The target was acylphosphatase, with this sequence: MKKAVRMYIDGTIQDVFFRGFVKENAERHNVKGFVRNLEDGRVEIFLEGNIDDVNKVVELCKKGPKHSQIKGIDMRPEKFQDFKTFKILHI

The starting binder was this antibody Fv: VH: QITLKESGPTLVKPTQTLTLTCTFSGFSDTGVPTMDSWIRQPPGKALEWLASIANNDDKYYNPSLKSRLTVTKDTSKNQVVLTMTNMDPVDTATYYCARIDEDSNHYWGQGTLVTVSS VL: DIQMTQSPSSLSTSVGDRVTITCRASQDTGIYLAWYQQKPGKAPKLLIYDATSLRSGVASRFSGSGSGTDFTFTISSLQPEDVATYFCQQLRKAPYTFGQGTKLEIK

Modelled complex:
Amino acid sequence: MKKAVRMYIDGTIQDVFFRGFVKENAERHNVKGFVRNLEDGRVEIFLEGNIDDVNKVVELCKKGPKHSQIKGIDMRPEKFQDFKTFKILHI
Amino acid sequence: QITLKESGPTLVKPTQTLTLTCTFSGFSDTGVPTMDSWIRQPPGKALEWLASIANNDDKYYNPSLKSRLTVTKDTSKNQVVLTMTNMDPVDTATYYCARIDEDSNHYWGQGTLVTVSS
Amino acid sequence: DIQMTQSPSSLSTSVGDRVTITCRASQDTGIYLAWYQQKPGKAPKLLIYDATSLRSGVASRFSGSGSGTDFTFTISSLQPEDVATYFCQQLRKAPYTFGQGTKLEIK
């Protein structure tokens, strides 16, 4: 069974290592989508794939790498966009 | 012994393209994520960050110089390469490479002075 | 972009004195702030990482404090070998900006 979600993460997050953390975990769990920094300082993450794998990556993103100070998470269901890989996008 | 060493030309004419190479030696592969950076310092002035490349090939550029900069890496040679186009005398500076990792270890090269003049 | 405002730009004081240098960030940097010492003709040397953590092998007279936007670097008792320029750098998000530096001299 398949799932797609969009996450917005607010907090004090080191850009290079947070986006790398998300990409590594998505690839490890065969989850597709993207991560990018928004101009307002939030991180946007799109995840799609098998429901169990997406749920695992969601929980990892909620914790973040060490030293992350996550203040808030906004999450919503999404339509599949059929990404072939997981990408880091730049504004 | 862990070292970073910058190499490339020390004298460049205006309008030419500068290519600098940072060679990393003595690092163990620990799996800890890294970010490698190029930083410059004009004589007697502040440090200016130019570009960075993460171990996963994610790249960051100083927005005021972005059109002139390219950073790449060659993991088989343990090298990171900076290319900077259209050099001008105001670009005369000492150029450093540096590495930080996710465990907050920091490493700097000794720097190389690049002079841009006719 | 996160601007780093460092003060003072220069400081002249006596051996044994307490030295305080500040950096203020225009946006929240969390703990992702480093302090460097640079002597003429040399690369910067990391002293403090993650705002408050002393690098191994660095003398205990050096310290850092603060988080978010206001950061302080302190030398508890100035020594002759501490004559240098000191820089902060934020490492939260690109561009990874430096303070303009503080030139420290002995009277």

All structures and binding effects here were predicted from computer models, and none was measured.

## Variant 1: L:Y32L

We begin with L:Y32L in CDR-L1. (H: and L: mark the heavy and light chains, each numbered sequentially; target residues have no prefix.) The tyrosine lay against T12, I13 and Q14 and hydrogen-bonded to the H67 backbone. Leucine likely made the binder neither tighter nor looser, so the starting design stayed. It kept only the Q14 contact, but H:E102 and L:D50 formed hydrogen bonds to H67, and H:M35 reached F17, which may have compensated.

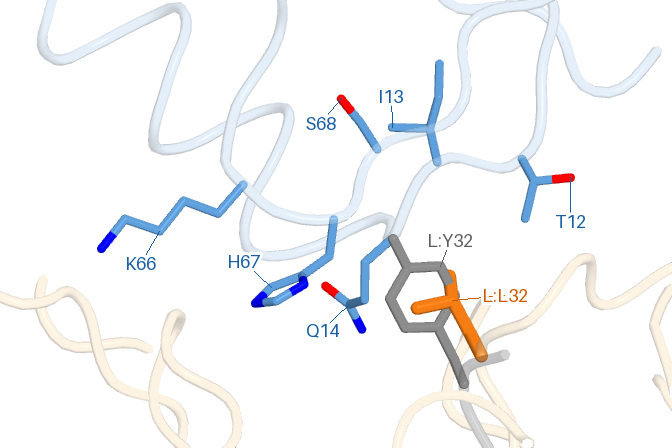
L:Y32L near T12, I13, Q14 and H67, with the old side chain gray, the new one orange and target residues blue. Throughout, dashed lines are the polar contacts of just the one model drawn; only those that persist from model to model count as bonds in the text.

## Variant 2: H:N56R

Over in CDR-H2, H:N56R replaced an asparagine that only grazed G20, K23 and I88. Predicted affinity came out even with the start, and the mutation was dropped. The arginine found no lasting partner, although neighboring H:D57 gained a salt bridge to K23. This position probably contributed little with either residue.

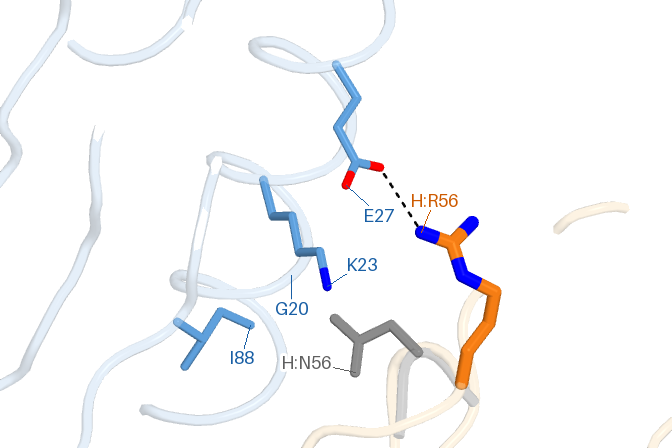
H:N56R with target residues G20, K23, E27 and I88.

## Variant 3: H:E102M

In CDR-H3, H:E102M changed a glutamate resting against F17, on a target helix. With methionine introduced, we saw tighter predicted binding, and this became the best design so far.

Methionine also rested against F17. Elsewhere, L:Y32 gained a hydrogen bond to the S68 backbone and L:D50 one to H67, while H:D58 lost its packing against I88 and H:Y60 against R19. Why the gain? Burying a charge is costly, so a flexible, nonpolar side chain probably suited the phenyl ring better.

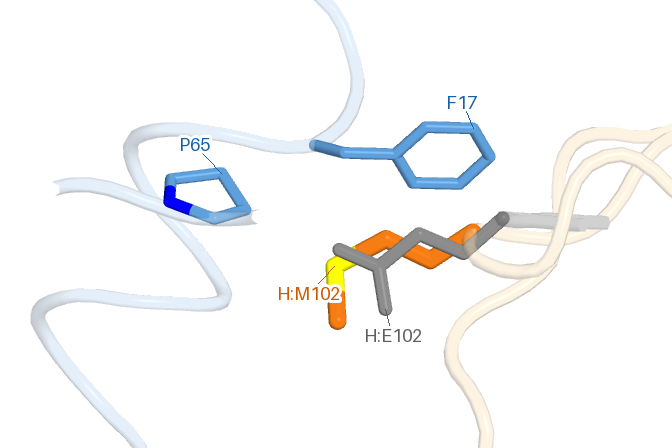
H:E102M with target residues F17 and P65.

## Variant 4: L:K93Y

L:K93Y, in CDR-L3, replaced a lysine lying against D15. Predicted binding dropped relative to the best design so far, so lysine stayed. Tyrosine still touched D15, and the contacts alone did not explain the loss. Perhaps lysine's positive charge helped near that aspartate, even without a salt bridge.

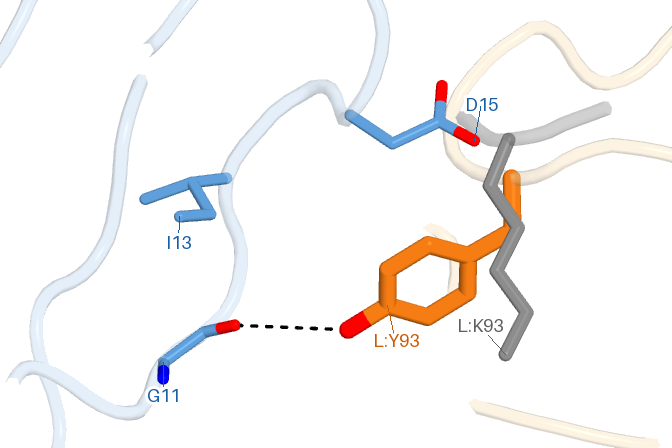
L:K93Y with target residues G11, I13 and D15.

## Variant 5: L:Y32K

L:Y32K took us back to the CDR-L1 tyrosine, which now covered T12, I13, Q14 and H67 and hydrogen-bonded to the backbones of H67 and S68. The predicted effect on target engagement was a large reduction, and the variant was discarded.

Lysine kept the Q14 contact and the H67 bond. Although H:M102 reached P65, both L:D28 and L:R92 lost contacts with T12, and L:I31 with H67. Since leucine had been tolerated in the starting design, the likely trouble was placing a charge where nonpolar packing was preferred.

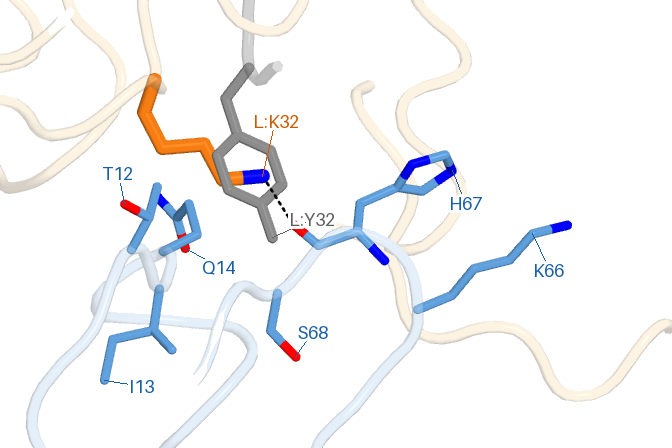
L:Y32K with target residues T12, I13, Q14, H67 and S68.

## Variant 6: L:Y96W

L:Y96W enlarged a CDR-L3 tyrosine that both touched and hydrogen-bonded to D15. It likely left binding about as tight as in the best design so far, and was not kept. Tryptophan leaned on V16 instead, and the hydrogen bonds from L:R92 to G11 and L:A94 to D15 disappeared. Added packing, including H:M102 against F21 and P65, may have balanced those losses.

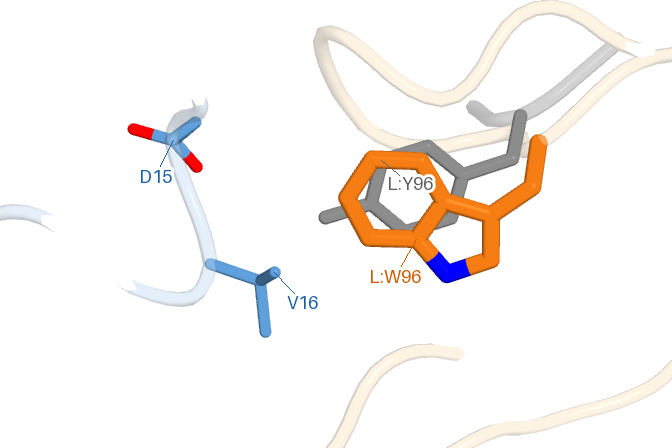
L:Y96W with target residues D15 and V16.

## Variant 7: H:D103E

H:D103E lengthened a CDR-H3 aspartate that, by this stage, only brushed K66. Computed affinity came out even with the best design so far, and aspartate remained. Glutamate made the same glancing contact, so its extra reach apparently bought nothing.

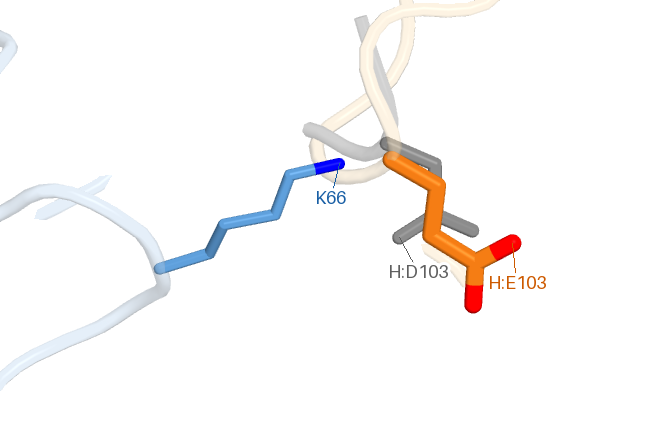
H:D103E with target residue K66.

## Variant 8: L:Y96L

L:Y96L removed the CDR-L3 ring and hydroxyl that engaged D15. With leucine in place, we saw steady predicted binding, and the best design so far was unchanged.

Leucine just skimmed V16, L:A94 lost its bond to D15, and H:Y60 came away from V16. In return, L:R92 gained hydrogen bonds to the I13 and V16 backbones, and H:M102 reached F21. As with tryptophan, the surrounding contacts seemed able to adjust.

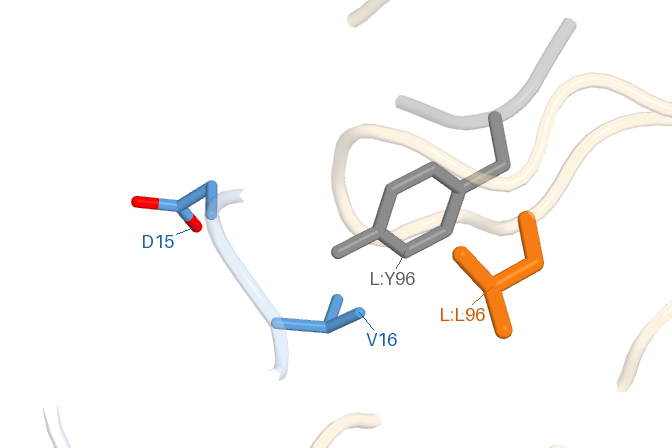
L:Y96L with target residues D15 and V16.

## Variant 9: L:L91N

Also in CDR-L3, L:L91N replaced a leucine whose backbone hydrogen-bonded to Q14, in a target loop. Modelled binding fell, and leucine was retained.

Yet asparagine kept that bond and added another to Q14, while L:R92 gained one to I13. The cost may have lain elsewhere, as H:D58 lost its bond to H90 and L:Y32 its bond to S68. Remember, too, that a polar group must give up water to bond across an interface.

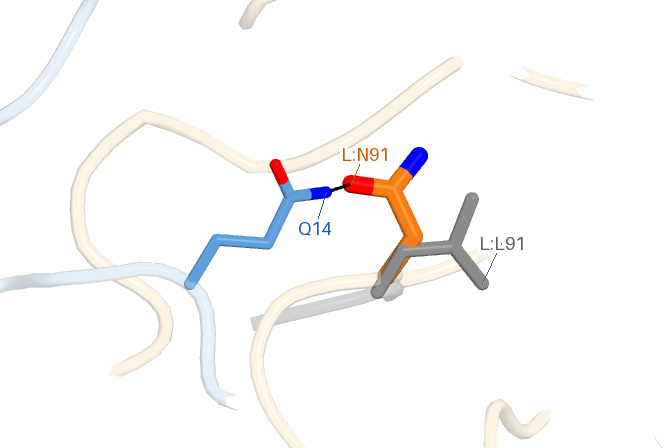
L:L91N with target residue Q14.

## Variant 10: H:D103R

H:D103R reversed the charge of the CDR-H3 aspartate at the fringe of K66. Predicted target engagement was comparable to the best design so far, which stayed in place. Arginine hardly met K66 either. With aspartate, glutamate and arginine faring alike, charge here appeared unimportant.

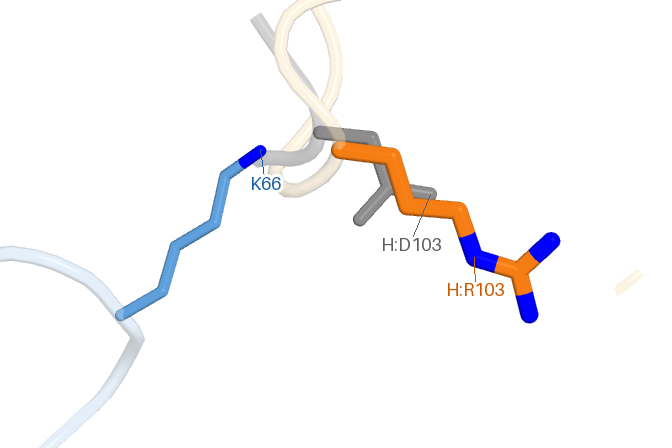
H:D103R with target residue K66.

## Variant 11: H:Y60R

In CDR-H2, H:Y60R replaced a tyrosine that sat against V16 and hydrogen-bonded to R19. It likely made a looser binder than the best design so far, and was set aside.

Arginine formed a salt bridge with D15 and a hydrogen bond to its backbone, but also brought a positive charge close to R19. That repulsion, along with losing the V16 contact and the bond from L:R92 to G11, plausibly outweighed the gains.

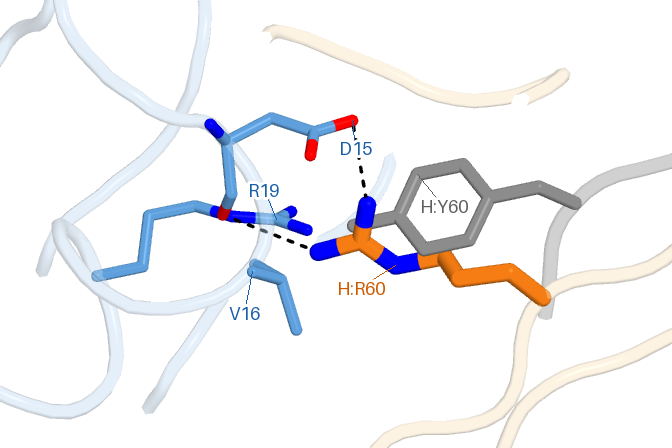
H:Y60R with target residues D15, V16 and R19.

## Variant 12: H:Y60N

H:Y60N exchanged that same tyrosine, the partner of V16 and R19, for a small neutral amide. Its predicted affinity came out ahead, and it joined H:E102M in the best design so far.

Asparagine itself scarcely reached R19 and H90, and the bonds from L:Y32 to S68 and L:D50 to H67 were lost. However, nearby H:D58 now nestled against V16 and I88. The smaller residue may have let that aspartate settle in, without the repulsion arginine brought.

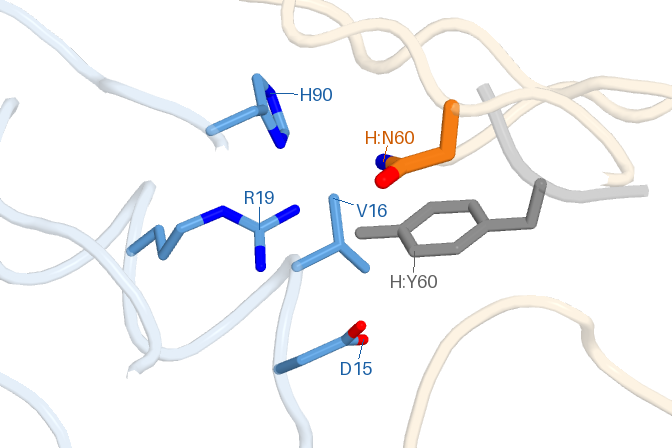
H:Y60N with target residues D15, V16, R19 and H90.

## Variant 13: L:D28N

L:D28N neutralized a CDR-L1 aspartate that formed a salt bridge with K71, on a target strand. With the amide in place, we saw predicted binding hold steady, and the mutation was not carried forward. Asparagine made only faint contact with T12 and K71. The bridge was probably worth little, as is common when water competes for the charges.

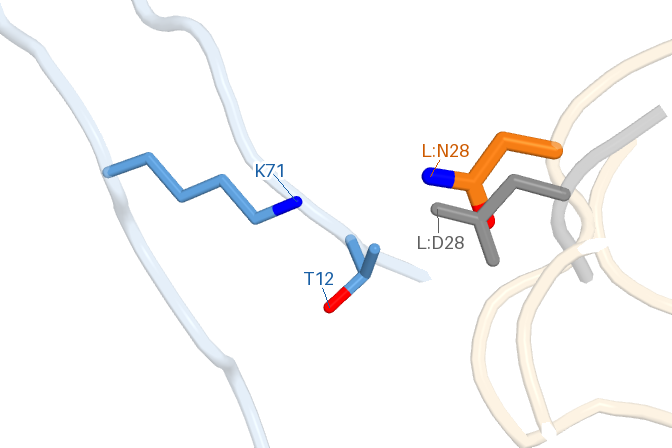
L:D28N with target residues T12 and K71.

## Variant 14: H:T34I

In CDR-H1, H:T34I replaced a threonine at the very edge of F17. Computed binding stayed level, so threonine remained. Isoleucine engaged the ring no better, suggesting that added hydrophobicity offered little without real contact.

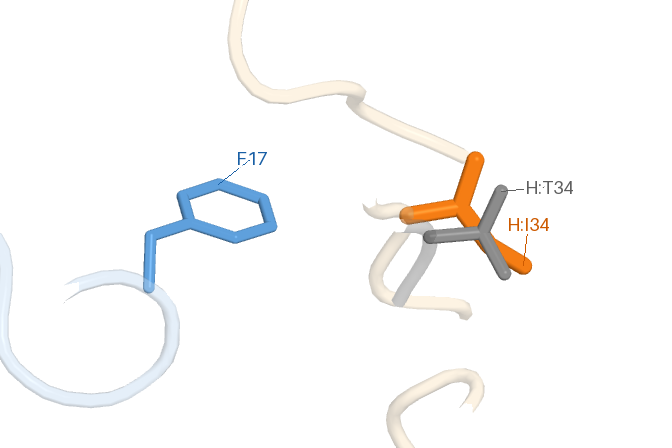
H:T34I with target residue F17.

## Variant 15: H:I100S

H:I100S put a small polar residue in place of a CDR-H3 isoleucine pressed against F17. Modelled target engagement was comparable to the best design so far, and isoleucine was kept. Serine largely gave up the contact, and nothing new explained the tolerance. Possibly the other residues around F17 covered it well enough.

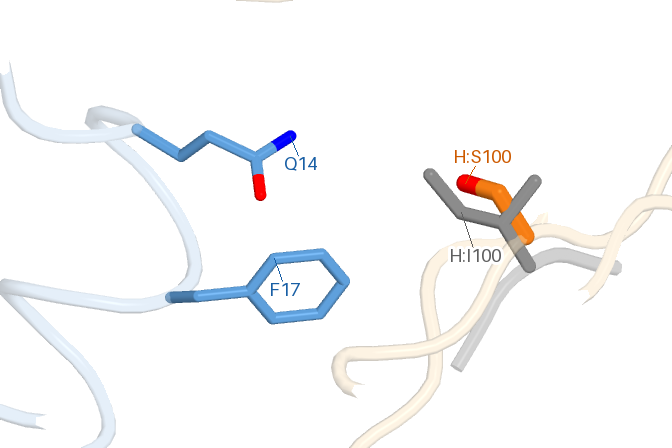
H:I100S with target residues Q14 and F17.

## Variant 16: H:D58T

H:D58T changed the CDR-H2 aspartate that touched V16 and I88, formed a salt bridge with R19 and hydrogen-bonded to H90. It likely made a far looser binder than the best design so far, and was rejected. Threonine merely rested against H90. Neutral and branched, it could not pair charges with R19 and presumably fitted the surrounding space poorly.

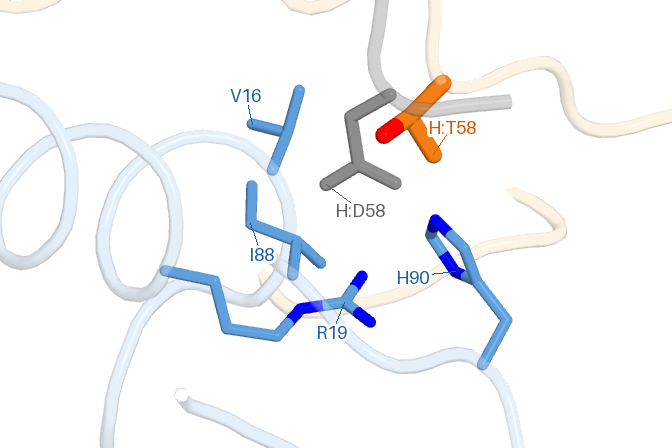
H:D58T with target residues V16, R19, I88 and H90.

## Variant 17: H:P33I

H:P33I replaced a CDR-H1 proline lying against F17. Set against the best design so far, its predicted affinity came out ahead, and the mutation was kept.

Isoleucine held on to F17 and extended to G20. Meanwhile, L:Y96 gained a hydrogen bond to Q14, and H:D58 lost its V16 contact. Glycine leaves an open patch on a helix, which the larger nonpolar side chain probably covered better.

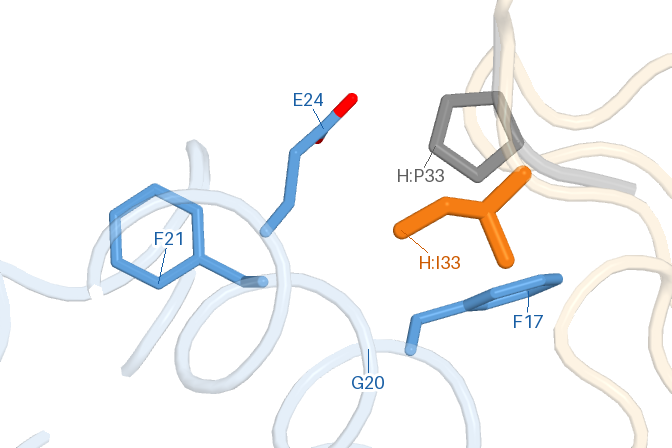
H:P33I with target residues F17, G20, F21 and E24.

## What the predictions favored

The best design overall carried H:P33I/H:Y60N/H:E102M and was predicted to bind far more tightly than the start.

Here is its sequence: VH: QITLKESGPTLVKPTQTLTLTCTFSGFSDTGVITMDSWIRQPPGKALEWLASIANNDDKNYNPSLKSRLTVTKDTSKNQVVLTMTNMDPVDTATYYCARIDMDSNHYWGQGTLVTVSS VL: DIQMTQSPSSLSTSVGDRVTITCRASQDTGIYLAWYQQKPGKAPKLLIYDATSLRSGVASRFSGSGSGTDFTFTISSLQPEDVATYFCQQLRKAPYTFGQGTKLEIK

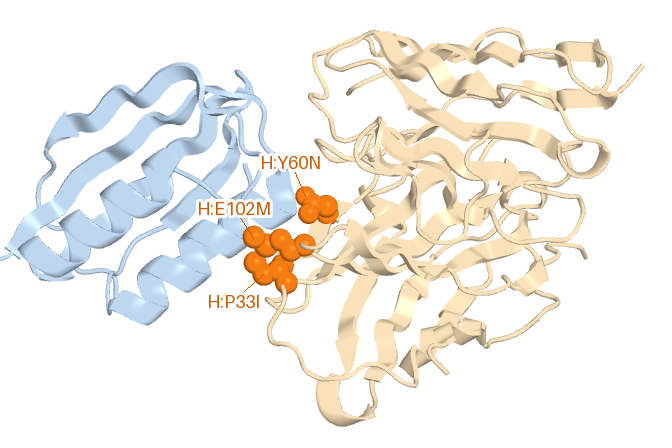
The whole final complex, with the target pale blue, the binder pale orange and the side chains of H:P33I/H:Y60N/H:E102M as orange spheres.

So what did this target want? Around the helical patch of V16, F17 and G20, the predictions favored nonpolar side chains, particularly H:I33 and H:M102, alongside the untested H:M35. Next door, they strongly favored aspartate at H:58, facing R19, I88 and H90. At H:60 they preferred small, neutral asparagine and disfavored a positive charge close to R19.

The light chain held the stretch from G11 to D15, largely through hydrogen bonds involving backbone atoms, made by L:L91, L:R92 and L:A94. Here the predictions favored tyrosine or leucine over lysine at L:32, leucine over asparagine at L:91, and lysine over tyrosine at L:93. They were indifferent to the substitutions tried at H:34, H:56, H:100, H:103, L:28 and L:96.

Above all, the predictions favored covering F17 with nonpolar residues, preserving the aspartate that pairs with R19, and keeping positive charge out of L:32 and H:60. An extra hydrogen bond or salt bridge was no guarantee of tighter predicted binding.